A tryptophan on one strand of the target, a PDZ domain-containing protein from Deuterostomia, offers a broad aromatic surface to a binder. Around it lie a leucine, loop prolines and asparagines whose amides can donate and accept hydrogen bonds. Our binder is a nanobody. All structures and binding outcomes here are computed, and none is measured.

Target: MDSFKVVLEGPAPWGFRLQGGKDFNVPLSISRLTPGGKAAQAGVSVGDWVLSIDGENAGGLTHIEAQNKIRACGERLSLGLSRAQPPQSKPQKLH

Starting nanobody: QVQLQESGGGLVQPGGSLRLSCAASGDIRKFYFLGWYRQSPGKQRELVATINSEGGTNHVYSVKGRFTISRENAKNAWYLQMNSLKPEDTGVYYCHALSKSGSVSWGQGTQVTVSS

The two are predicted to dock like this:
Amino acid sequence: MDSFKVVLEGPAPWGFRLQGGKDFNVPLSISRLTPGGKAAQAGVSVGDWVLSIDGENAGGLTHIEAQNKIRACGERLSLGLSRAQPPQSKPQKLH
Amino acid sequence: QVQLQESGGGLVQPGGSLRLSCAASGDIRKFYFLGWYRQSPGKQRELVATINSEGGTNHVYSVKGRFTISRENAKNAWYLQMNSLKPEDTGVYYCHALSKSGSVSWGQGTQVTVSS
């Protein structure tokens, strides 16, 4: 399982910036986090792909469409995310 | 879920070329994006190049002009032509696909090593 959901309680600001979108020919992803902000506290990382916004598929959205969906959220923002971690090809060196 | 398999990695000298291939088990026209990512030792996985369903491409600055992503819908495959390879291009290369249904698929990775 490489996808996960975070829920941010309102109000904005949510503490992240987006990059990408259909109009840039790259998937939507998190480009920045406000240190100590809501997204950072919820475990969001720079580079996470944004697969859904409030349960709706975000993979085909332009950058502006994604921003507009986020701005339309008032009290609560749900993000479906995927972290770019490959399957472990080697066990960790720990114990 | 669609399964992805990379091939074409290997050991090359600086200045050399490799062509990576990603074979998908299903219809690649069902994806918003197809891509290549890489991970160097001790670093996070990073985007290298993407191609969308209409053939639009994006390449990160560090590979622009040297690497070219392409796709072949009839074979359910996409490719990364890597020219003018440098030691900093060393890493494990993963193919990646974001489906129109909102799921992500990854290959298992192929090693590329650029060394004298």
């Amino acid at each position: 399982m490489d996808s996960f959901k975070v829920v941010l309680e309102g109000p904005a600001p949510w503490g992240f910036r987006l990059q990408g979108g259909k109009d840039f020919n790259v998937p939507l992803s998190i480009s920045r986090l406000t240190p100590g902000g809501k997204a950072a506290q919820a475990g969001v990382s720079v580079g996470d792909w944004v697969l859904s916004i409030d349960g709706e598929n975000a993979g085909g959205l332009t950058h502006i469409e994604a921003q507009n969906k986020i701005r339309a959220c008032g009290e609560r923002l749900s993000l479906g995310l995927s972290r770019a971690q490959p399957p472990q090809s080697k066990p960790q060196k720990l114990h | 879920q669609v399964q992805l398999q990379e091939s074409g990695g290997g050991l090359v000298q600086p200045g050399g070329s490799l062509r990576l291939s990603c074979a998908a088990s299903g219809d690649i026209r069902k994806f918003y994006f197809l891509g290549w990512y890489r991970q160097s030792p001790g670093k996070q996985r990073e985007l290298v190049a993407t191609i969308n369903s209409e053939g639009g491409t994006n390449h990160v600055y560090s590979v622009k002009g040297r690497f070219t992503i392409s796709r072949e819908n009839a074979k359910n495959a996409w490719y990364l032509q890597m020219n003018s390879l440098k030691p900093e291009d060393t890493g494990v290369y993963y193919c990646h696909a974001l489906s129109k249904s909102g799921s992500v698929s990854w290959g298992q990775g192929t090693q590329v090593t650029v060394s004298s």

Numbering is sequential along each chain, not by an antibody scheme. At the start, the nanobody's CDR1 and CDR2 loops meet the target's Asn25–Pro27 stretch, CDR3 reaches target Leu51 and Asn57, and framework residues help cover that tryptophan, Trp49. Each trial mutates the working design, the best nanobody so far.

Trial 1 is Gly56Ile, where the glycine grazes target Asn25. This CDR2 mutation is predicted to weaken binding greatly. No reliable complex emerges, perhaps because the loop needs glycine's backbone freedom. The starting sequence remains the working design.

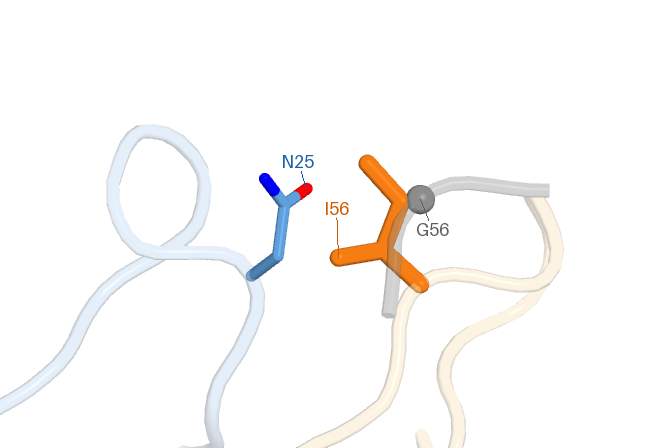
Gly56Ile near target Asn25, with the old side chain gray, the new one orange and target residues blue. The close-ups each come from a single predicted structure, whose polar contacts are dashed; the text counts only contacts that most of the models share.

Trial 2 is Asn58Trp in CDR2. The asparagine hydrogen-bonds to the backbone of target Phe24 and rests against Asn25 and Val26. With tryptophan, predicted binding comes out stronger, and the mutation is kept. The Phe24 bond goes, but the ring still covers Asn25 and Val26, where its larger surface probably compensates. Binder Leu98 gains target Pro27 and Leu51, while binder Tyr37 trades its bond to target Trp49 for contact with Ala84.

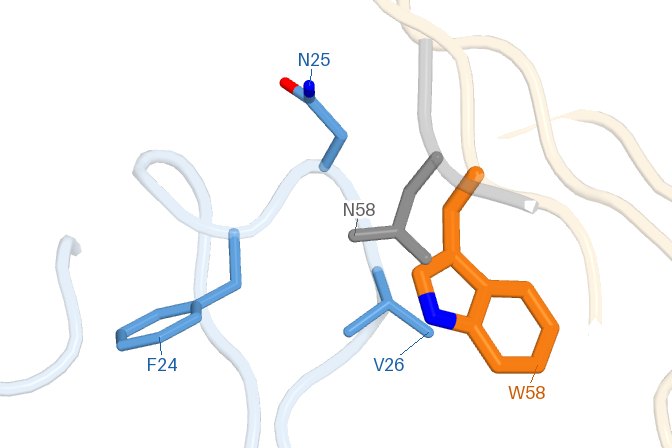
Asn58Trp beside target Phe24, Asn25 and Val26.

Trial 3 makes Gly56Thr, at the glycine that brushes target Asn25. The modelled hold on the target is far looser, so glycine stays. Again there is no dependable placement. Polar threonine fails as nonpolar isoleucine does, suggesting trouble with size or branching near the backbone.

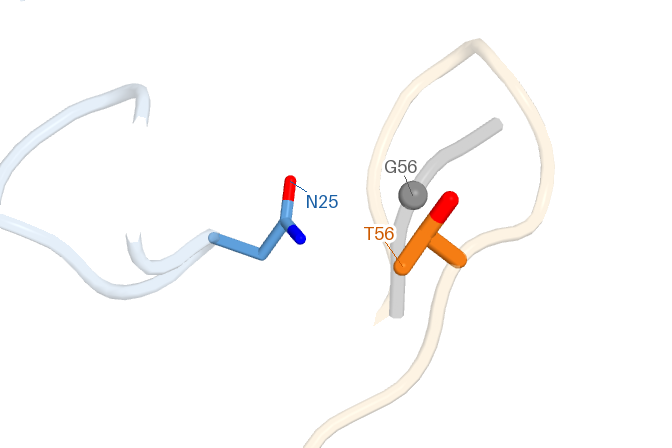
Gly56Thr near target Asn25.

Trial 4 pairs Gly102Asn with Val104Ala. The glycine skims target Leu51 and Asn57, and the valine lies against Trp49 and Leu51. These CDR3 mutations are predicted to weaken binding sharply and are dropped. The model cannot place the binder confidently. Alanine would cover less of the hydrophobic patch, but the two effects are not separated.

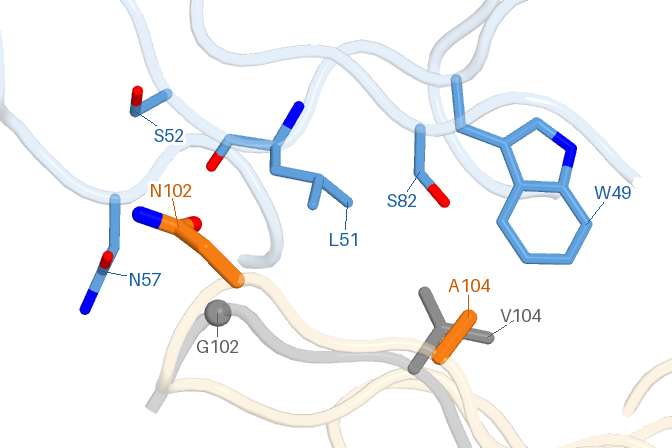
Gly102Asn and Val104Ala by target Trp49, Leu51 and Asn57.

Trial 5 is Thr50Ser, where the threonine hydrogen-bonds to the backbone of target Asn25. With serine, computed binding is about equal to that of the working design, which keeps threonine. Serine preserves the bond and touches target Val26, and the backbone of binder Thr57 also bonds to Asn25. The hydroxyl seems to matter more than the methyl.

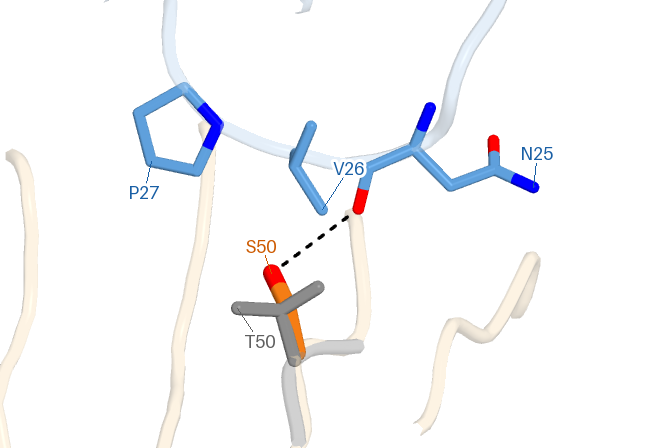
Thr50Ser beside target Asn25, Val26 and Pro27.

Trial 6, Glu54Tyr, replaces a CDR2 glutamate with no steady target contact. The predicted hold is much looser, and glutamate is retained. No trustworthy complex forms, which the contacts do not explain. Losing a negative charge near target Lys22 is one possibility.

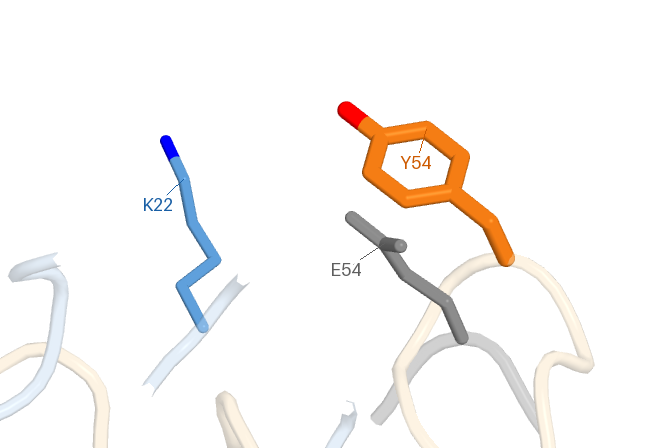
Glu54Tyr near target Lys22.

Trial 7 combines Phe33Leu and Ser101Arg. The phenylalanine covers target Asn25, Val26 and Pro27, and the serine just reaches Asn57. Together the mutations weaken predicted binding and are set aside. The binder shifts: Leu33 meets target Pro27 and Trp49, while the Arg101 backbone bonds to target Ser3. The new contacts apparently do not repay those lost, including position 33's cover of Asn25 and Val26.

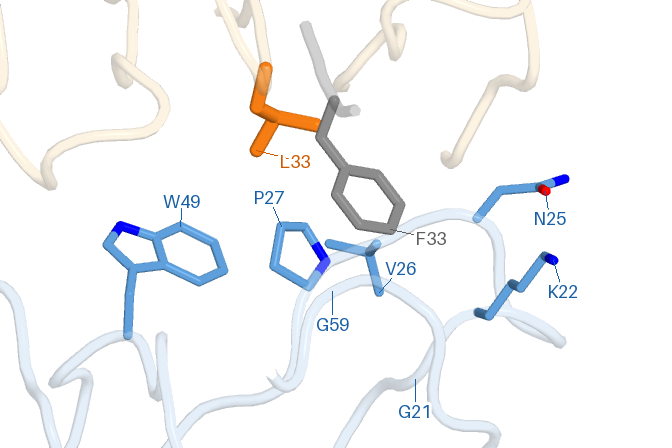
Phe33Leu among target Asn25, Val26, Pro27 and Trp49.

Trial 8 joins Tyr32Phe and Thr50Ala. The tyrosine lies on target Gly59 and Gly60, and the threonine bonds to the Asn25 backbone. With both, modelled binding comes out far weaker, and neither is kept. The binder's position becomes uncertain. Each mutation removes a hydroxyl, and Ala50 cannot make the bond that serine preserves, though either could be responsible.

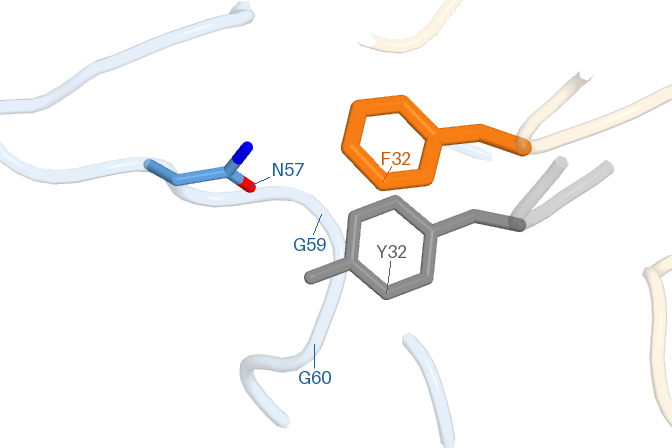
Tyr32Phe beside target Asn57, Gly59 and Gly60.

Trial 9 is Trp58Tyr, at the ring covering target Asn25 and Val26. The computed hold is looser, so tryptophan stays. Tyrosine touches only Val26. Binder Leu98 loses target Pro27 and Leu51, and binder Tyr37 leaves target Ala84 to bond with Trp49 again. Being aromatic seems insufficient without tryptophan's reach.

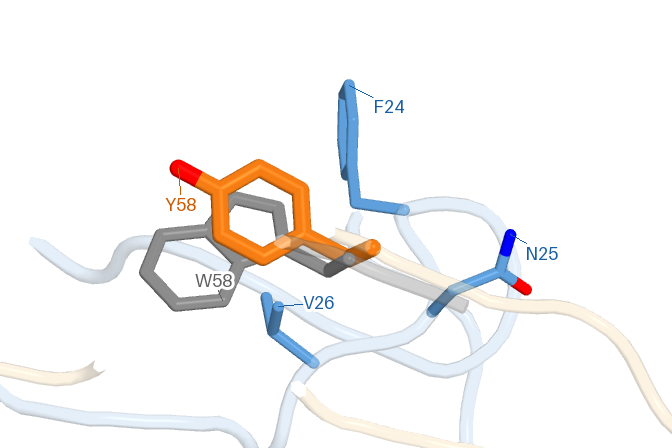
Trp58Tyr beside target Phe24, Asn25 and Val26.

Trial 10 makes Phe33Ile and Asn52Thr. The phenylalanine spans target Asn25 to Pro27, and the asparagine hydrogen-bonds to Asn25. The pair is predicted to weaken binding severely and is discarded. No convincing arrangement results. Both replacements branch near the backbone and may fall short of Asn25.

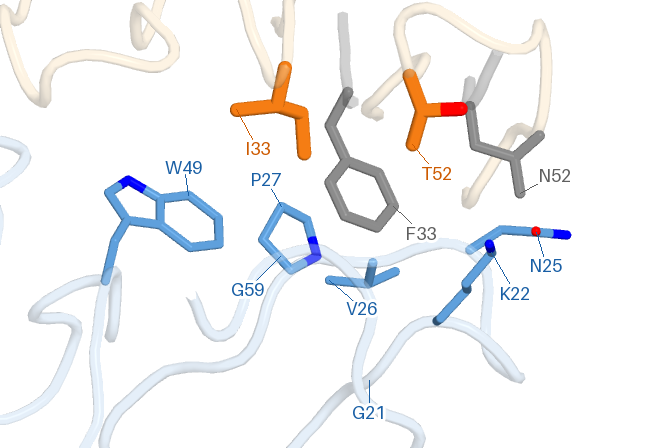
Phe33Ile and Asn52Thr around target Lys22, Asn25, Val26 and Pro27.

Trial 11 tests Glu54Leu with Lys100Ala. The glutamate has no steady partner, and the lysine bonds to target Asn57 through its backbone. With these mutations, expected binding falls far below that of the working design, which stands. The complex is not reliably modelled. Alanine could still make the backbone bond, so the contacts give no clear explanation.

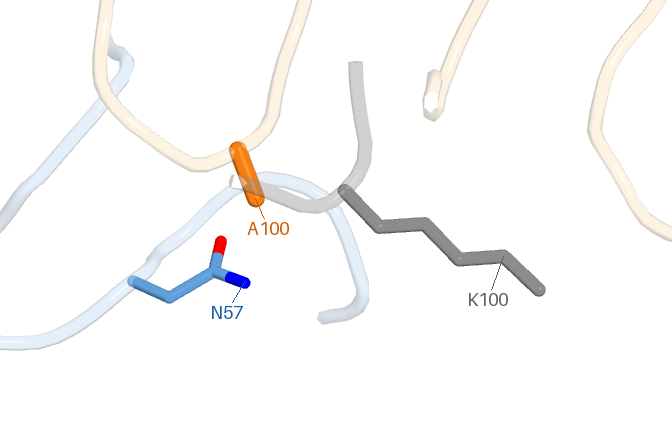
Lys100Ala near target Asn57.

Trial 12 brings Lys100Tyr together with Gly102Asn. The lysine backbone bonds to target Asn57, and the glycine grazes Leu51 and Asn57. The predicted hold is far tighter, and both enter the working design. Tyr100 keeps the backbone bond, Asn102 lies against Asn57 and bonds to it, and the backbone of binder Ser99 joins in. Binder Leu98 also gains target Trp49. The network around Asn57 is a plausible cause, though the credit belongs to the pair. In hindsight, suspicion in trial 4 moves toward Val104Ala.

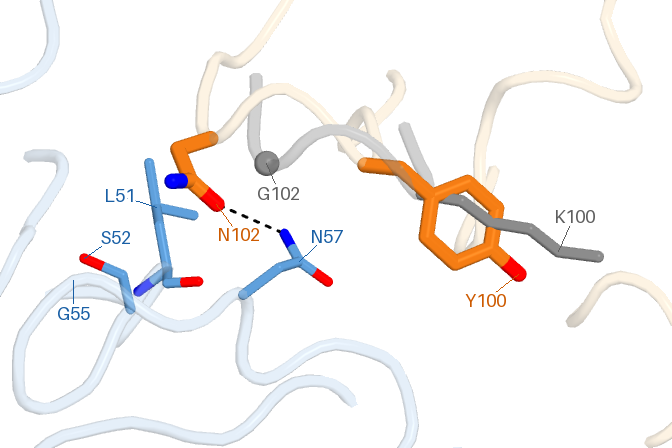
Lys100Tyr and Gly102Asn by target Leu51, Ser52, Gly55 and Asn57.

Trial 13 is Phe33Ile with Thr50Met. The phenylalanine rests on target Asn25 to Pro27, and the threonine bonds to the Asn25 backbone. These mutations greatly weaken modelled binding and are not adopted. The binder finds no well-defined position. Methionine adds bulk and lacks the hydroxyl, but isoleucine may contribute too.

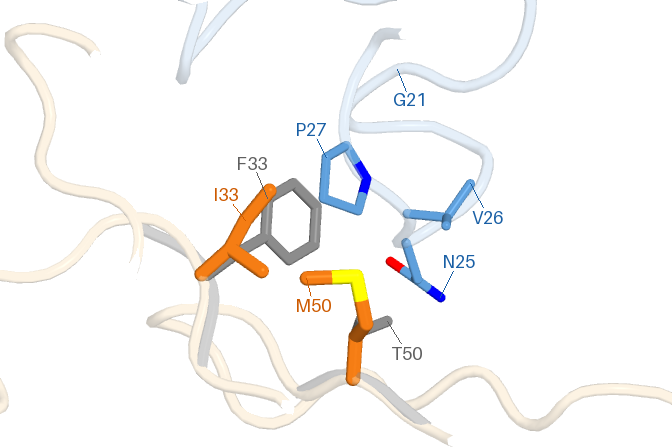
Phe33Ile and Thr50Met near target Asn25, Val26 and Pro27, with the variant laid onto the earlier design's pose.

Trial 14 combines Tyr32Thr and Ser99Arg. The tyrosine lies on target Gly59, and the serine backbone bonds to Asn57. With this pair, predicted binding comes out much weaker, and both are dropped. Thr32 hardly reaches Gly59, and Arg99 has no steady contact. Although binder Tyr100 gains Gly59, binder Asn102 loses Asn57 and Val104 loses target Leu51, suggesting that CDR3 is unseated.

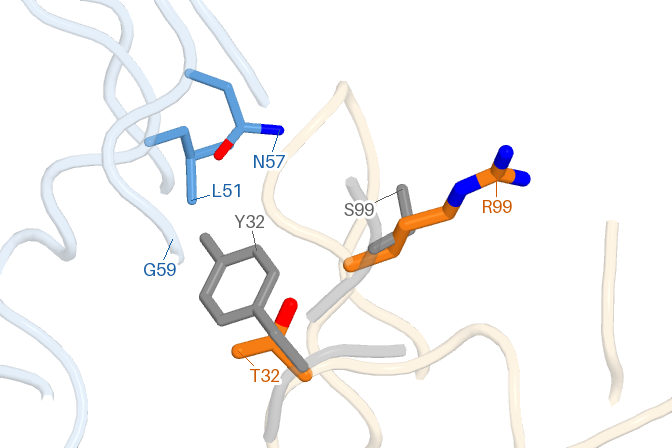
Tyr32Thr and Ser99Arg near target Leu51, Asn57 and Gly59.

Trial 15 pairs Phe33Ile, at the ring over target Asn25 to Pro27, with Ser103Asp, at a serine that brushes Leu51. The expected hold is far looser, so the working design is unchanged. No credible complex appears. A charge beside leucine may be costly, and isoleucine is suspect after failing with three different partners, though it is never tested alone.

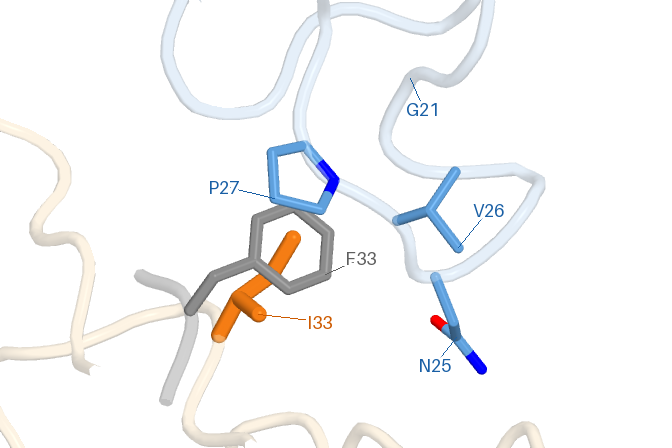
Phe33Ile beside target Asn25, Val26 and Pro27.

Trial 16 is Trp58Asn, restoring the original residue where tryptophan covers target Asn25 and Val26. This CDR2 mutation is predicted to weaken binding greatly, and tryptophan remains. The placement is no longer reliable, so even the improved CDR3 appears to need the large ring.

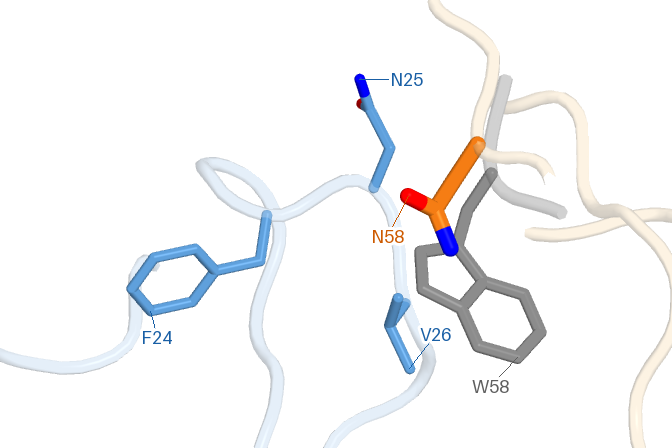
Trp58Asn beside target Phe24, Asn25 and Val26.

Trial 17 makes Tyr32Ser and Trp58Ile, replacing the rings on target Gly59 and on Asn25 and Val26, respectively. With both, computed binding is far weaker, and neither is carried forward. The model settles on no firm arrangement. Lost contact area is a likely reason, at either position or both.

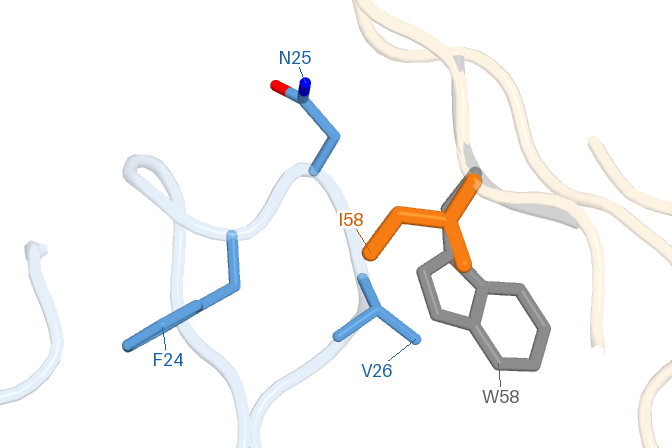
Trp58Ile near target Phe24, Asn25 and Val26, with the variant laid onto the earlier design's pose.

Trial 18 couples Trp58Asn with Tyr100Lys. The tryptophan covers target Asn25 and Val26, and the tyrosine backbone bonds to Asn57. The modelled hold is much looser, and the working design stays. Asn58 regains its bond to target Phe24 and Lys100 keeps the Asn57 bond, but the binder shifts. Its Tyr37 loses target Ala84 and Pro86, and its Arg45 loses a bond to Gln85. Asn102, still present, seems unable to compensate.

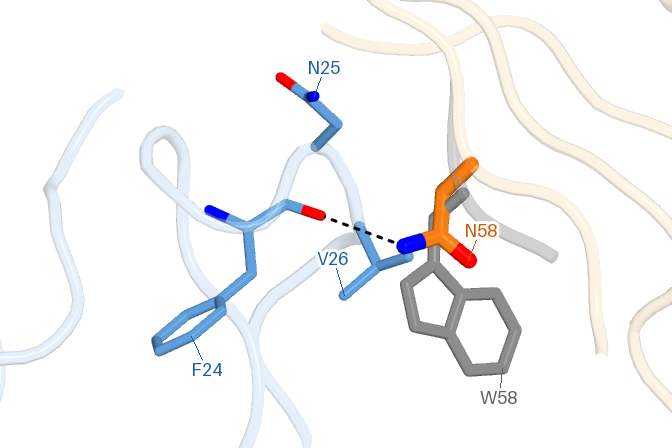
Trp58Asn, one of the paired mutations, beside target Phe24, Asn25 and Val26.

Trial 19 is Phe33Met with Asn52Gln. The phenylalanine covers target Asn25 to Pro27, and the asparagine bonds to Asn25. These mutations are predicted to strengthen binding, and both are kept. Flexible methionine preserves phenylalanine's contacts. Glutamine, one carbon longer than asparagine, still bonds to Asn25 and also lies against target Lys22 and bonds to its backbone. That extra reach may explain the gain, although neither mutation is isolated.

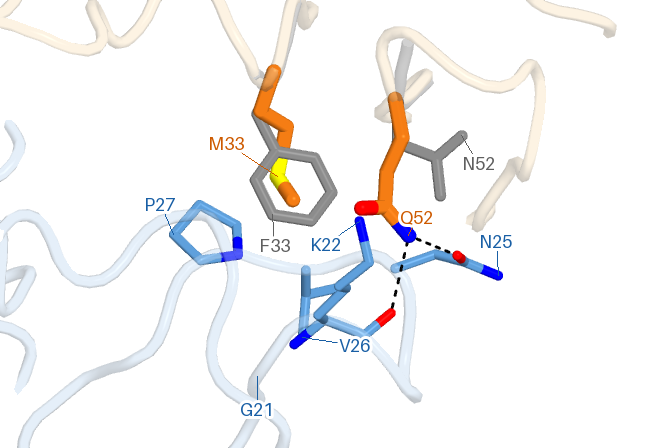
Phe33Met and Asn52Gln around target Lys22, Asn25, Val26 and Pro27.

This is the best design overall. It carries Phe33Met, Asn52Gln, Asn58Trp, Lys100Tyr and Gly102Asn, and is predicted to bind far better than the start, with a confidently modelled interface.

Final nanobody: QVQLQESGGGLVQPGGSLRLSCAASGDIRKFYMLGWYRQSPGKQRELVATIQSEGGTWHVYSVKGRFTISRENAKNAWYLQMNSLKPEDTGVYYCHALSYSNSVSWGQGTQVTVSS

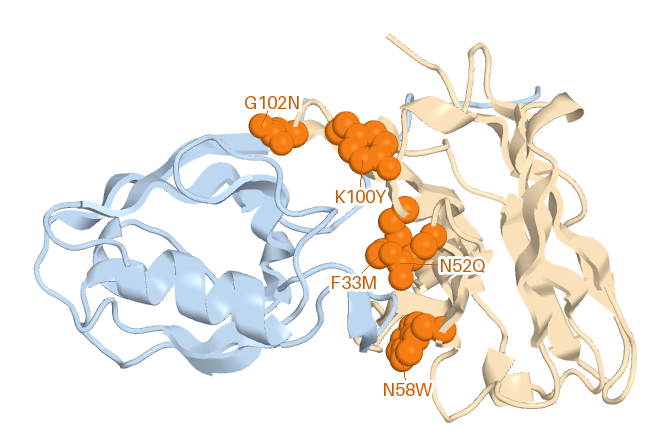
The final complex, with the target pale blue, the binder pale orange and side chains that differ from the start as orange spheres.

What does this target want? Along its Lys22–Pro27 stretch, the predictions favor tryptophan at binder position 58, a small hydroxyl side chain at 50, and methionine at 33 paired with glutamine at 52. They also favor keeping binder Gly56 and Glu54, the latter forming a salt bridge with target Lys22 in the final model.

At target Asn57, they favor backbone bonds from binder Ser99 and Tyr100 together with the amide of Asn102, and binder Tyr32 lying across Asn57 and Gly59. Target Trp49 and Leu51 take nonpolar cover from binder Leu98 and Val104, with His96 and Trp106 also on Trp49. Framework Tyr37, Arg45 and Trp106 hold the target's Ala84–Pro87 loop.

The predictions argue against smaller residues at binder position 58 and branched ones at 56. With less certainty, because the mutations come in pairs, they also disfavor isoleucine at 33, losing the hydroxyl at 50, arginine at 99, and shrinking Tyr32 or Val104.